Q: What surface does this antibody Fv cover on its target, a DUF4089 domain-containing protein?

Target: MPNSDLIPALLYKLNENQLALEAAIMEITIWVEQQGSSEVGGNIRGALEIITLNEEFINASLTELMPPE

Starting design: VH: QVQLVQSGAEVKKPGSSVKVSCKASGYNFINYYISWVRQAPGQGLEYLGYIAPINGITNYNEKFKGRVTITADKSTSTAYMELSSLRSEDTAVYYCARLDMRAYAGFSMDVWGQGTMVTVSS VL: DVVMTQSPLSLPVTLGQPASISCRSSQSVRSSGDGNGLNWFQQRPGQSPRRLIYKASTRDSGVPDRFSGSGSGTDFTLKISRVEAEDVGVYYCMQGYHTPPTFGQGTKLEIK

The two are predicted to dock like this:
Amino acid sequence: MPNSDLIPALLYKLNENQLALEAAIMEITIWVEQQGSSEVGGNIRGALEIITLNEEFINASLTELMPPE
Amino acid sequence: QVQLVQSGAEVKKPGSSVKVSCKASGYNFINYYISWVRQAPGQGLEYLGYIAPINGITNYNEKFKGRVTITADKSTSTAYMELSSLRSEDTAVYYCARLDMRAYAGFSMDVWGQGTMVTVSS
Amino acid sequence: DVVMTQSPLSLPVTLGQPASISCRSSQSVRSSGDGNGLNWFQQRPGQSPRRLIYKASTRDSGVPDRFSGSGSGTDFTLKISRVEAEDVGVYYCMQGYHTPPTFGQGTKLEIK
């Protein structure tokens, strides 16, 4: 695969890895909150907020890296 | 515009199963969870569970664990809910709803499907 | 499970007058941040629920400013400053902080 095709493909996969890790952390966060540790759960959710804030930029950038037909 | 479109009404016999689909459009399917909520006739709302489409992680309300299965197909942007061993008290409208689990203050269902009536009659 | 208690369950209101709906949770739904995991939904006759308010006081996009939410911890209020005919329906609070998410019984708003 040429390097120019590989970079968009790699970025899509890295974004998927990030989202999969976020989902896994959320399972742990829910468990922690159920154990009564609402402060720890809130801190984890706050730490993950940057992923949400960057979502629009990442999706728009990946769309631009895919040339239109 | 974000939209969730569900499959049509179903009439089922006790002891059988039902599978309801929920097709998402207008957003990146893997960025949000899908939840399922039901409403028996003249009754309030009851949470069934959710799925994270990115990796298939599910969470089920303990009341329904063992009878409910939630799945997602990323390639078609579609979530499914299957309820088995149906009883007459399972007669309800079943909704899918988009869930932003990253919200700082927990679960919130921002977009709802149109609902699917499931009738269980003996 | 966290029990959500709404009052009143039936709310007849004269057009143009204010309406107020109370919701109380059996446990605090406040996170360690500034958020409350409290949501308000409107269900018009024959329709799906529509989110009005999340985080106790944040109005959803496209929701008229006559709707407002307030409260923290265990006690929450939805207010409609001037009821209009299209406001007829059932209003639900929902806590989304504790698993499973749980709803109030609903408040049916009707025009006198």

A: It covers a helical face where exposed hydrophobic side chains and small alanines lie among many glutamates. Every structure and outcome here is a prediction, and none rests on a binding measurement. Numbering is sequential along each chain, and binder residues are marked heavy or light.

Q: The first trial is light Y97N in CDR-L3, where the tyrosine rests against target S38 and hydrogen-bonds to its backbone. What happens?

A: It scores level with the start, which remains the baseline. The asparagine only grazes target E33, while heavy Y32 gains a hydrogen bond to target E55, perhaps compensating.

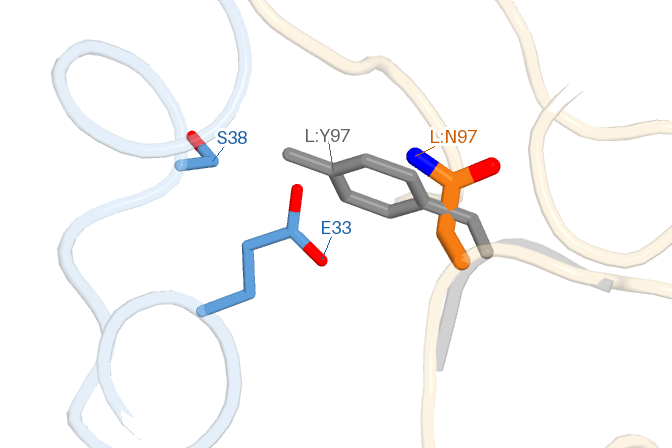
Light Y97N beside target E33 and S38, with the old side chain gray, the new one orange and target residues blue. The close-ups each come from a single predicted structure, whose polar contacts are dashed; the text counts only contacts that most of the models share.

Q: What about heavy P53T in CDR-H2 with light G35E in CDR-L1? Neither original residue steadily touches the target.

A: The pair outperforms in silico and becomes the baseline. Neither replacement makes steady contact either, so the contacts leave the gain unexplained.

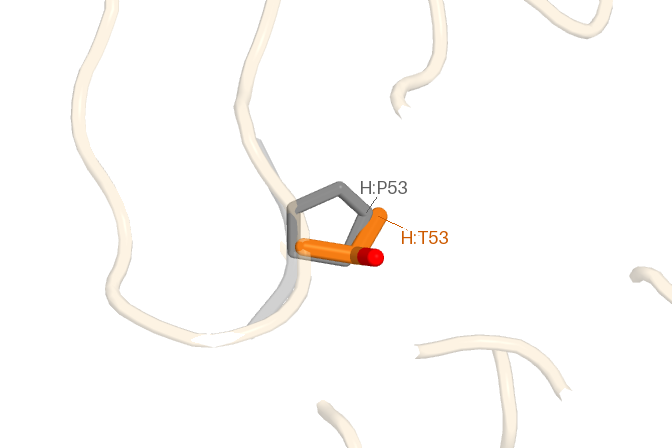
Heavy P53T, with no target residue near enough to draw.

Q: Heavy N31 in CDR-H1 lies against target E55 and hydrogen-bonds to target N59. How does N31L fare?

A: It is predicted to destabilize the complex and is dropped. Leucine meets target L19 and A20 instead. It cannot hydrogen-bond through its side chain, which probably costs the loop a polar anchor.

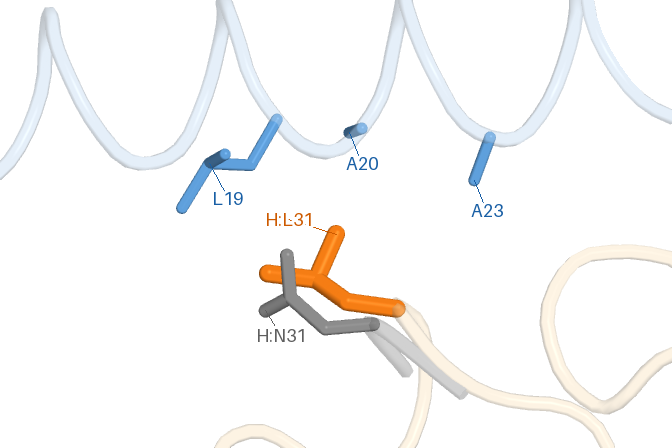
Heavy N31L near target L19, A20 and A23, with the old binder laid onto the new pose.

Q: And heavy G106E in CDR-H3, where glycine just brushes target R45?

A: No change in affinity is expected, so glycine stays. Glutamate also only brushes the arginine, forming no salt bridge despite their opposite charges.

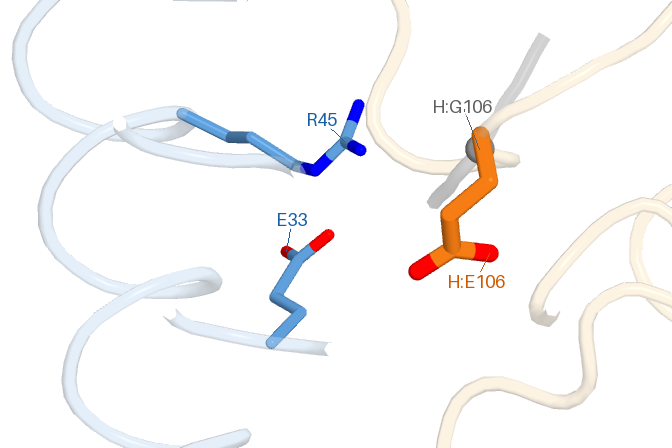
Heavy G106E with target E33 and R45.

Q: Heavy I54 in CDR-H2 sits against target E16, L19 and A20. What does I54V do?

A: It is expected to enhance affinity and is carried forward. Valine keeps target L19 and A20, while heavy K74 in the framework gains a salt bridge to target E16. The shorter side chain may let the binder settle closer.

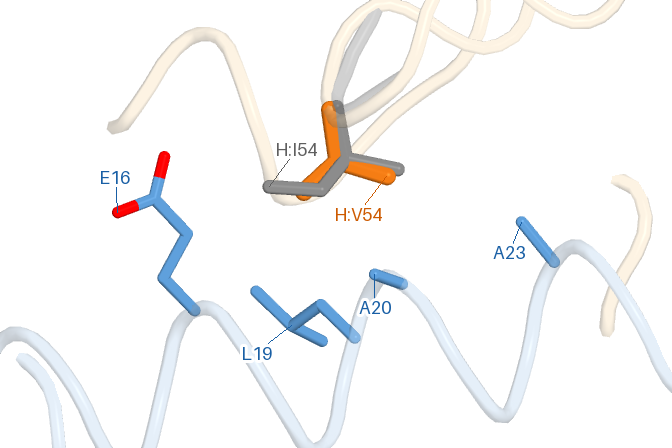
Heavy I54V among target E16, L19, A20 and A23.

Q: Heavy N55 hydrogen-bonds to the backbone of target A20, and light T99 to target Q34. What of heavy N55D with light T99V?

A: This variant scores below the baseline and is set aside. Both hydrogen bonds disappear, with aspartate skimming target A20 and A23 and valine meeting target I30. A negative charge may suit this acidic neighborhood poorly, though either mutation could be responsible.

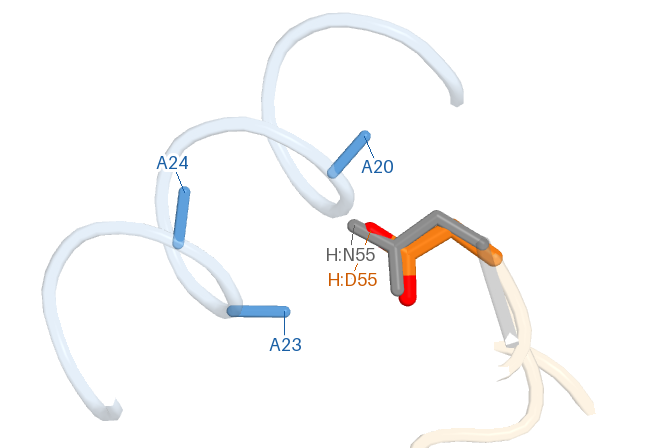
Heavy N55D near target A20, A23 and A24.

Q: Heavy R102 in CDR-H3 forms salt bridges with target E22 and E55. Suppose R102N comes with light T99L, again replacing the partner of target Q34?

A: The result is a computed tie, and neither is kept. Asparagine contacts target T52, leucine contacts target I30, and heavy M101 reaches target M26. New packing may offset the lost polar bonds.

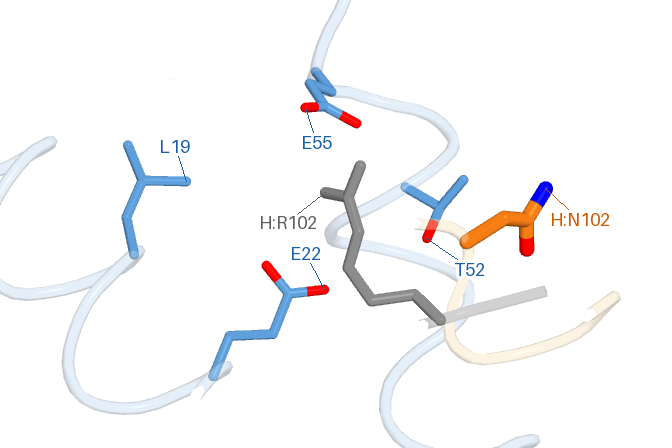
Heavy R102N with target L19, E22, T52 and E55.

Q: How about heavy N55A with light P101F? The asparagine bonds to the backbone of target A20, and the CDR-L3 proline has no steady contact.

A: Together they are predicted to stabilize the complex, and both enter the baseline. Alanine nestles against target A20, the new phenylalanine finds no lasting partner, and heavy F107 gains target M26. The asparagine's hydrogen bond seems dispensable, but the credit cannot be divided.

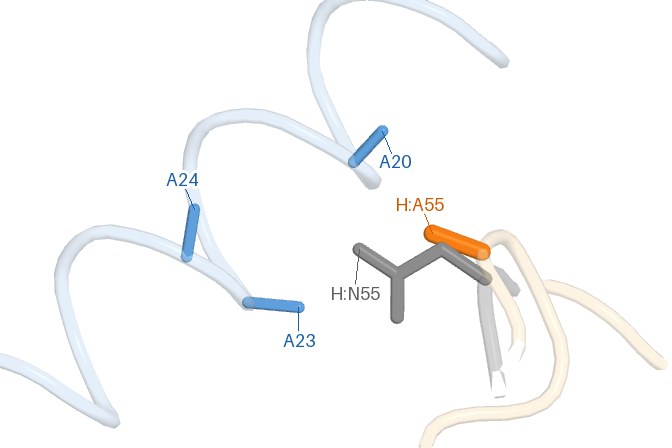
Heavy N55A beside target A20, A23 and A24.

Q: Heavy Y33 in CDR-H1 leans on target A23, and heavy R102 now on target T52. What follows from heavy Y33I plus R102Q?

A: The variant is less likely to bind, by the model, so the baseline holds. Isoleucine has no steady contact and glutamine scarcely reaches target T52, suggesting that packing is lost without replacement.

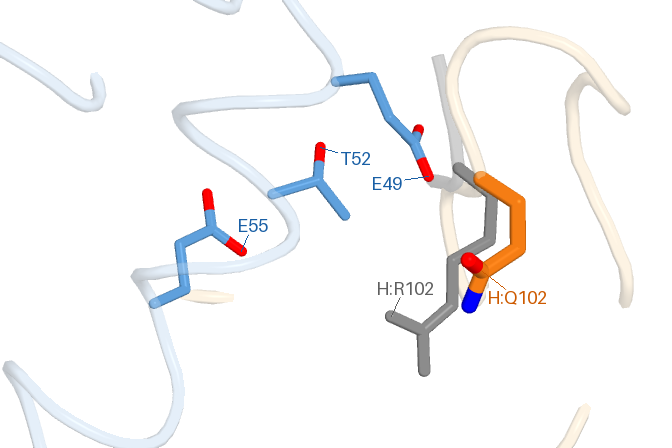
Heavy R102Q near target E49, T52 and E55.

Q: Heavy A103 in CDR-H3 touches target R45 and L48, and its backbone hydrogen-bonds to that arginine. What about A103L?

A: It scores about the same and is not adopted. Leucine retains only a glancing contact with target R45, and the contacts do not explain why that costs so little.

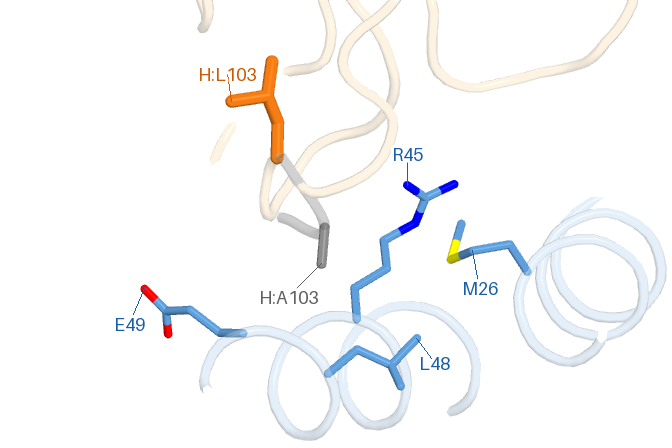
Heavy A103L with target M26, R45, L48 and E49.

Q: And heavy Y33R, replacing the ring that lies on target A23?

A: Predicted affinity holds steady, and tyrosine remains. Arginine forms a salt bridge with target E22, plausibly an even trade for the ring's packing.

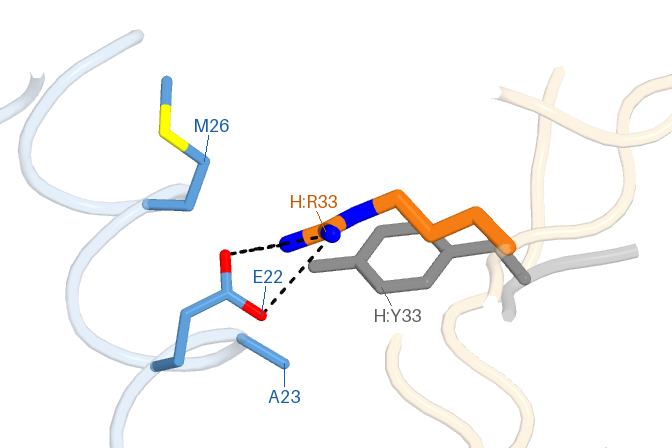
Heavy Y33R beside target E22, A23 and M26.

Q: Heavy Y50 in CDR-H2 touches and hydrogen-bonds to target E27. How does Y50W compare?

A: It matches the baseline in silico without replacing it. Tryptophan contacts target I30 instead, so hydrophobic packing may make up for the missing hydroxyl.

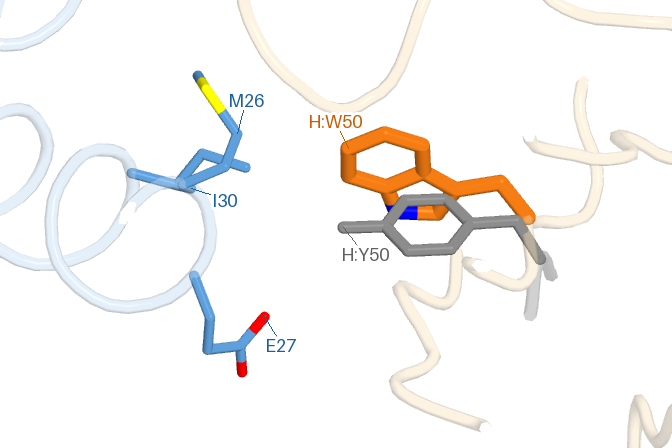
Heavy Y50W near target M26, E27 and I30.

Q: Heavy V54 contacts target E16, L19 and A20, while heavy Y104 covers target R45 and G46. What do heavy V54R and Y104Q do together?

A: They score far below the baseline and are discarded. No reliable pose emerges, so new contacts cannot be described. Crowding at heavy 54 and loss of the aromatic ring are both possible causes.

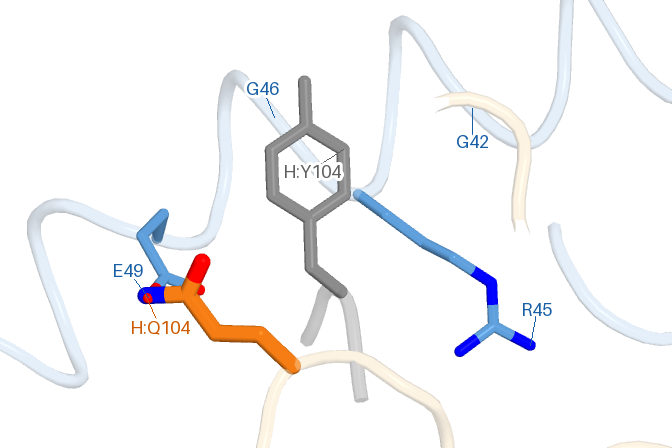
Heavy Y104Q with target G42, R45, G46 and E49, the variant laid onto the earlier design's pose.

Q: What about heavy V54Y alone, at that same patch of target E16, L19 and A20?

A: It is expected to reduce affinity sharply, so valine stays. Tyrosine hydrogen-bonds to target E16 but leaves target L19 and A20. Heavy K74 loses its salt bridge and heavy A55 its packing, as though the ring is too bulky to fit.

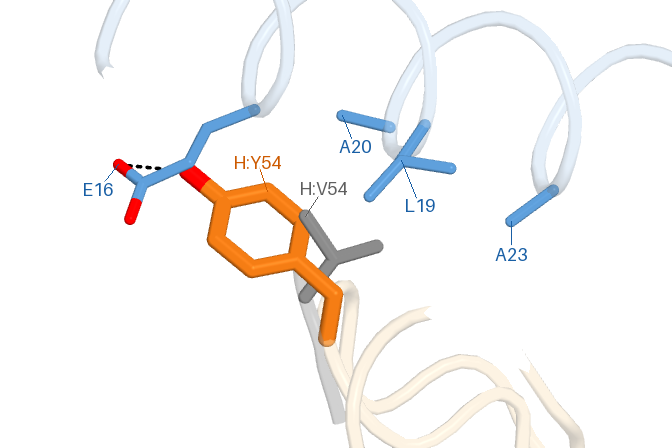
Heavy V54Y among target E16, L19, A20 and A23.

Q: Heavy D100 in CDR-H3 has no steady target contact. What does D100V bring?

A: The model rates it more likely to bind, making it the baseline. Valine has no steady contact either, but heavy M101 gains target T52 and heavy A103 gains target E49. Removing a negative charge near an acidic surface may help, as may a shift in loop shape.

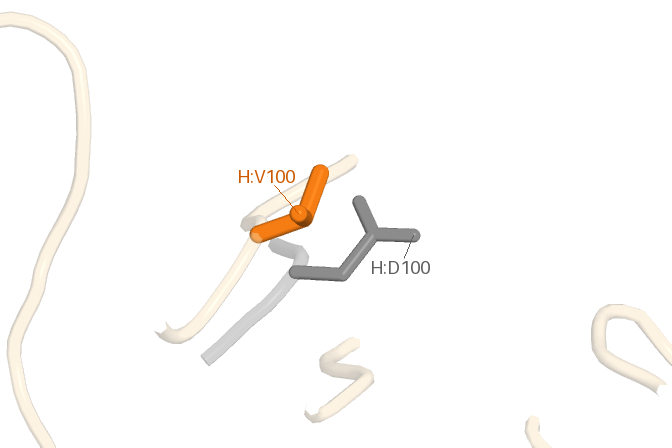
Heavy D100V, with no target residue close enough to show.

Q: Heavy A103 now touches target R45, L48 and E49, keeping its backbone bond. How does A103R do?

A: It underperforms in silico and is left out. Arginine bridges to target E22 and E55, yet heavy N31 loses target N59 and heavy M101 loses target T52. Displacing those contacts may outweigh the new salt bridges.

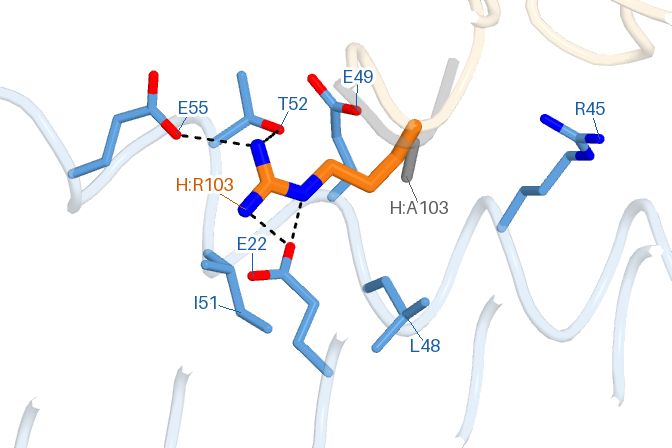
Heavy A103R with target E22, R45, L48, E49, I51, T52 and E55.

Q: In CDR-H1, heavy N28 grazes target Y12, and heavy I30 rests on target E16 and L19. What of heavy N28Y with I30Y?

A: The pair scores on a par with the baseline, which stands. Both rings contact target E16, and heavy Y28 also lies against target Y12. Heavy R102 loses its salt bridge to target E55, possibly cancelling any benefit.

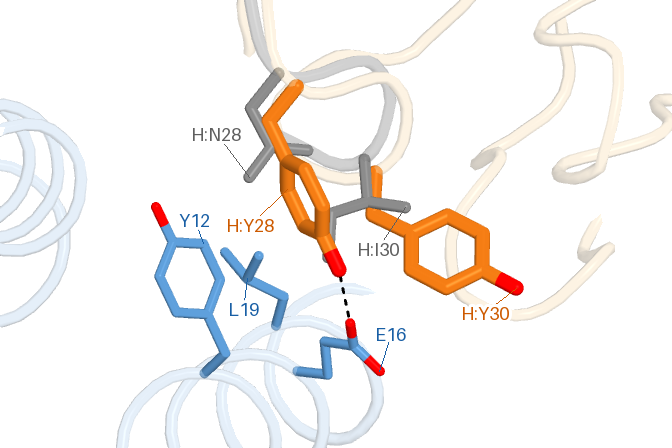
Heavy I30Y and N28Y near target Y12, E16 and L19.

Q: And heavy N59A in CDR-H2, where asparagine hardly reaches target E27?

A: Modelled stability is essentially unchanged, and the mutation is not kept. Alanine's contact is equally faint, suggesting this position contributes little.

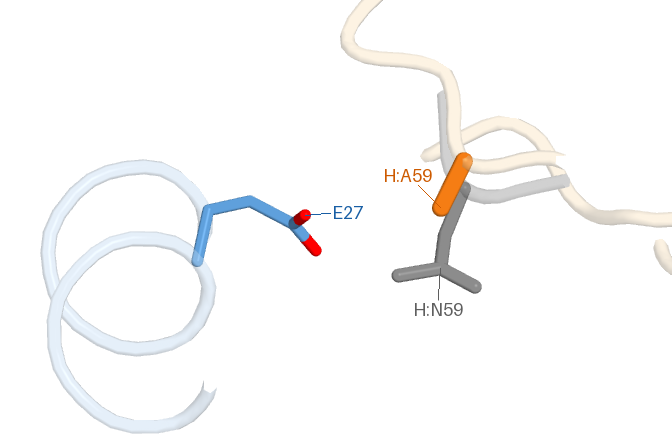
Heavy N59A beside target E27.

Q: Which design comes out best overall?

A: The one carrying heavy P53T, I54V, N55A and D100V with light G35E and P101F. It scores far above the start, with a confidently predicted interface.

Final design: VH: QVQLVQSGAEVKKPGSSVKVSCKASGYNFINYYISWVRQAPGQGLEYLGYIATVAGITNYNEKFKGRVTITADKSTSTAYMELSSLRSEDTAVYYCARLVMRAYAGFSMDVWGQGTMVTVSS VL: DVVMTQSPLSLPVTLGQPASISCRSSQSVRSSGDENGLNWFQQRPGQSPRRLIYKASTRDSGVPDRFSGSGSGTDFTLKISRVEAEDVGVYYCMQGYHTPFTFGQGTKLEIK

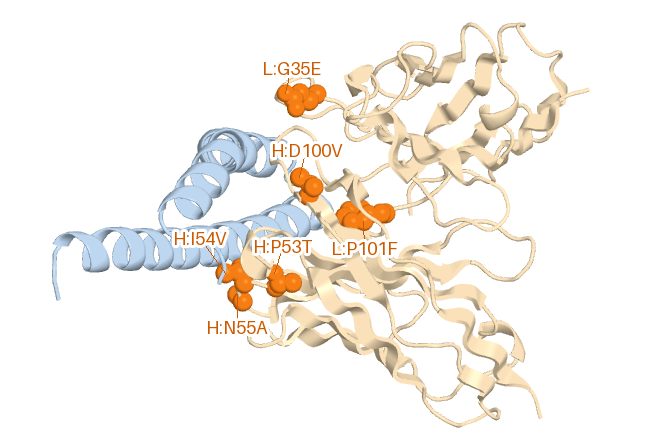
The final complex, target pale blue and binder pale orange, with side chains that differ from the start as orange spheres.

Q: So what does this target want from a binder?

A: The predictions favor compact hydrophobic side chains over target L19, A20 and A23, supplied by heavy V54, A55 and I57. In CDR-H3, the larger heavy M101 and F107 cover target M26, while small heavy A103 and aromatic heavy Y104 lie against target R45 and E49.

Polar partners surround this packing. Heavy K74 and R102 offer positive charges to target E16 and E55, heavy N31 and Y50 hydrogen-bond to target N59 and E27, and light Y97 and T99 do so to target R45 and Q34.

The predictions also favor valine over aspartate at heavy 100. They argue against bulk at heavy 54, leucine at heavy 31, arginine at heavy 103 and, less certainly, an acid at heavy 55. Even on this acidic face, extra salt bridges are not expected to help if they displace existing contacts.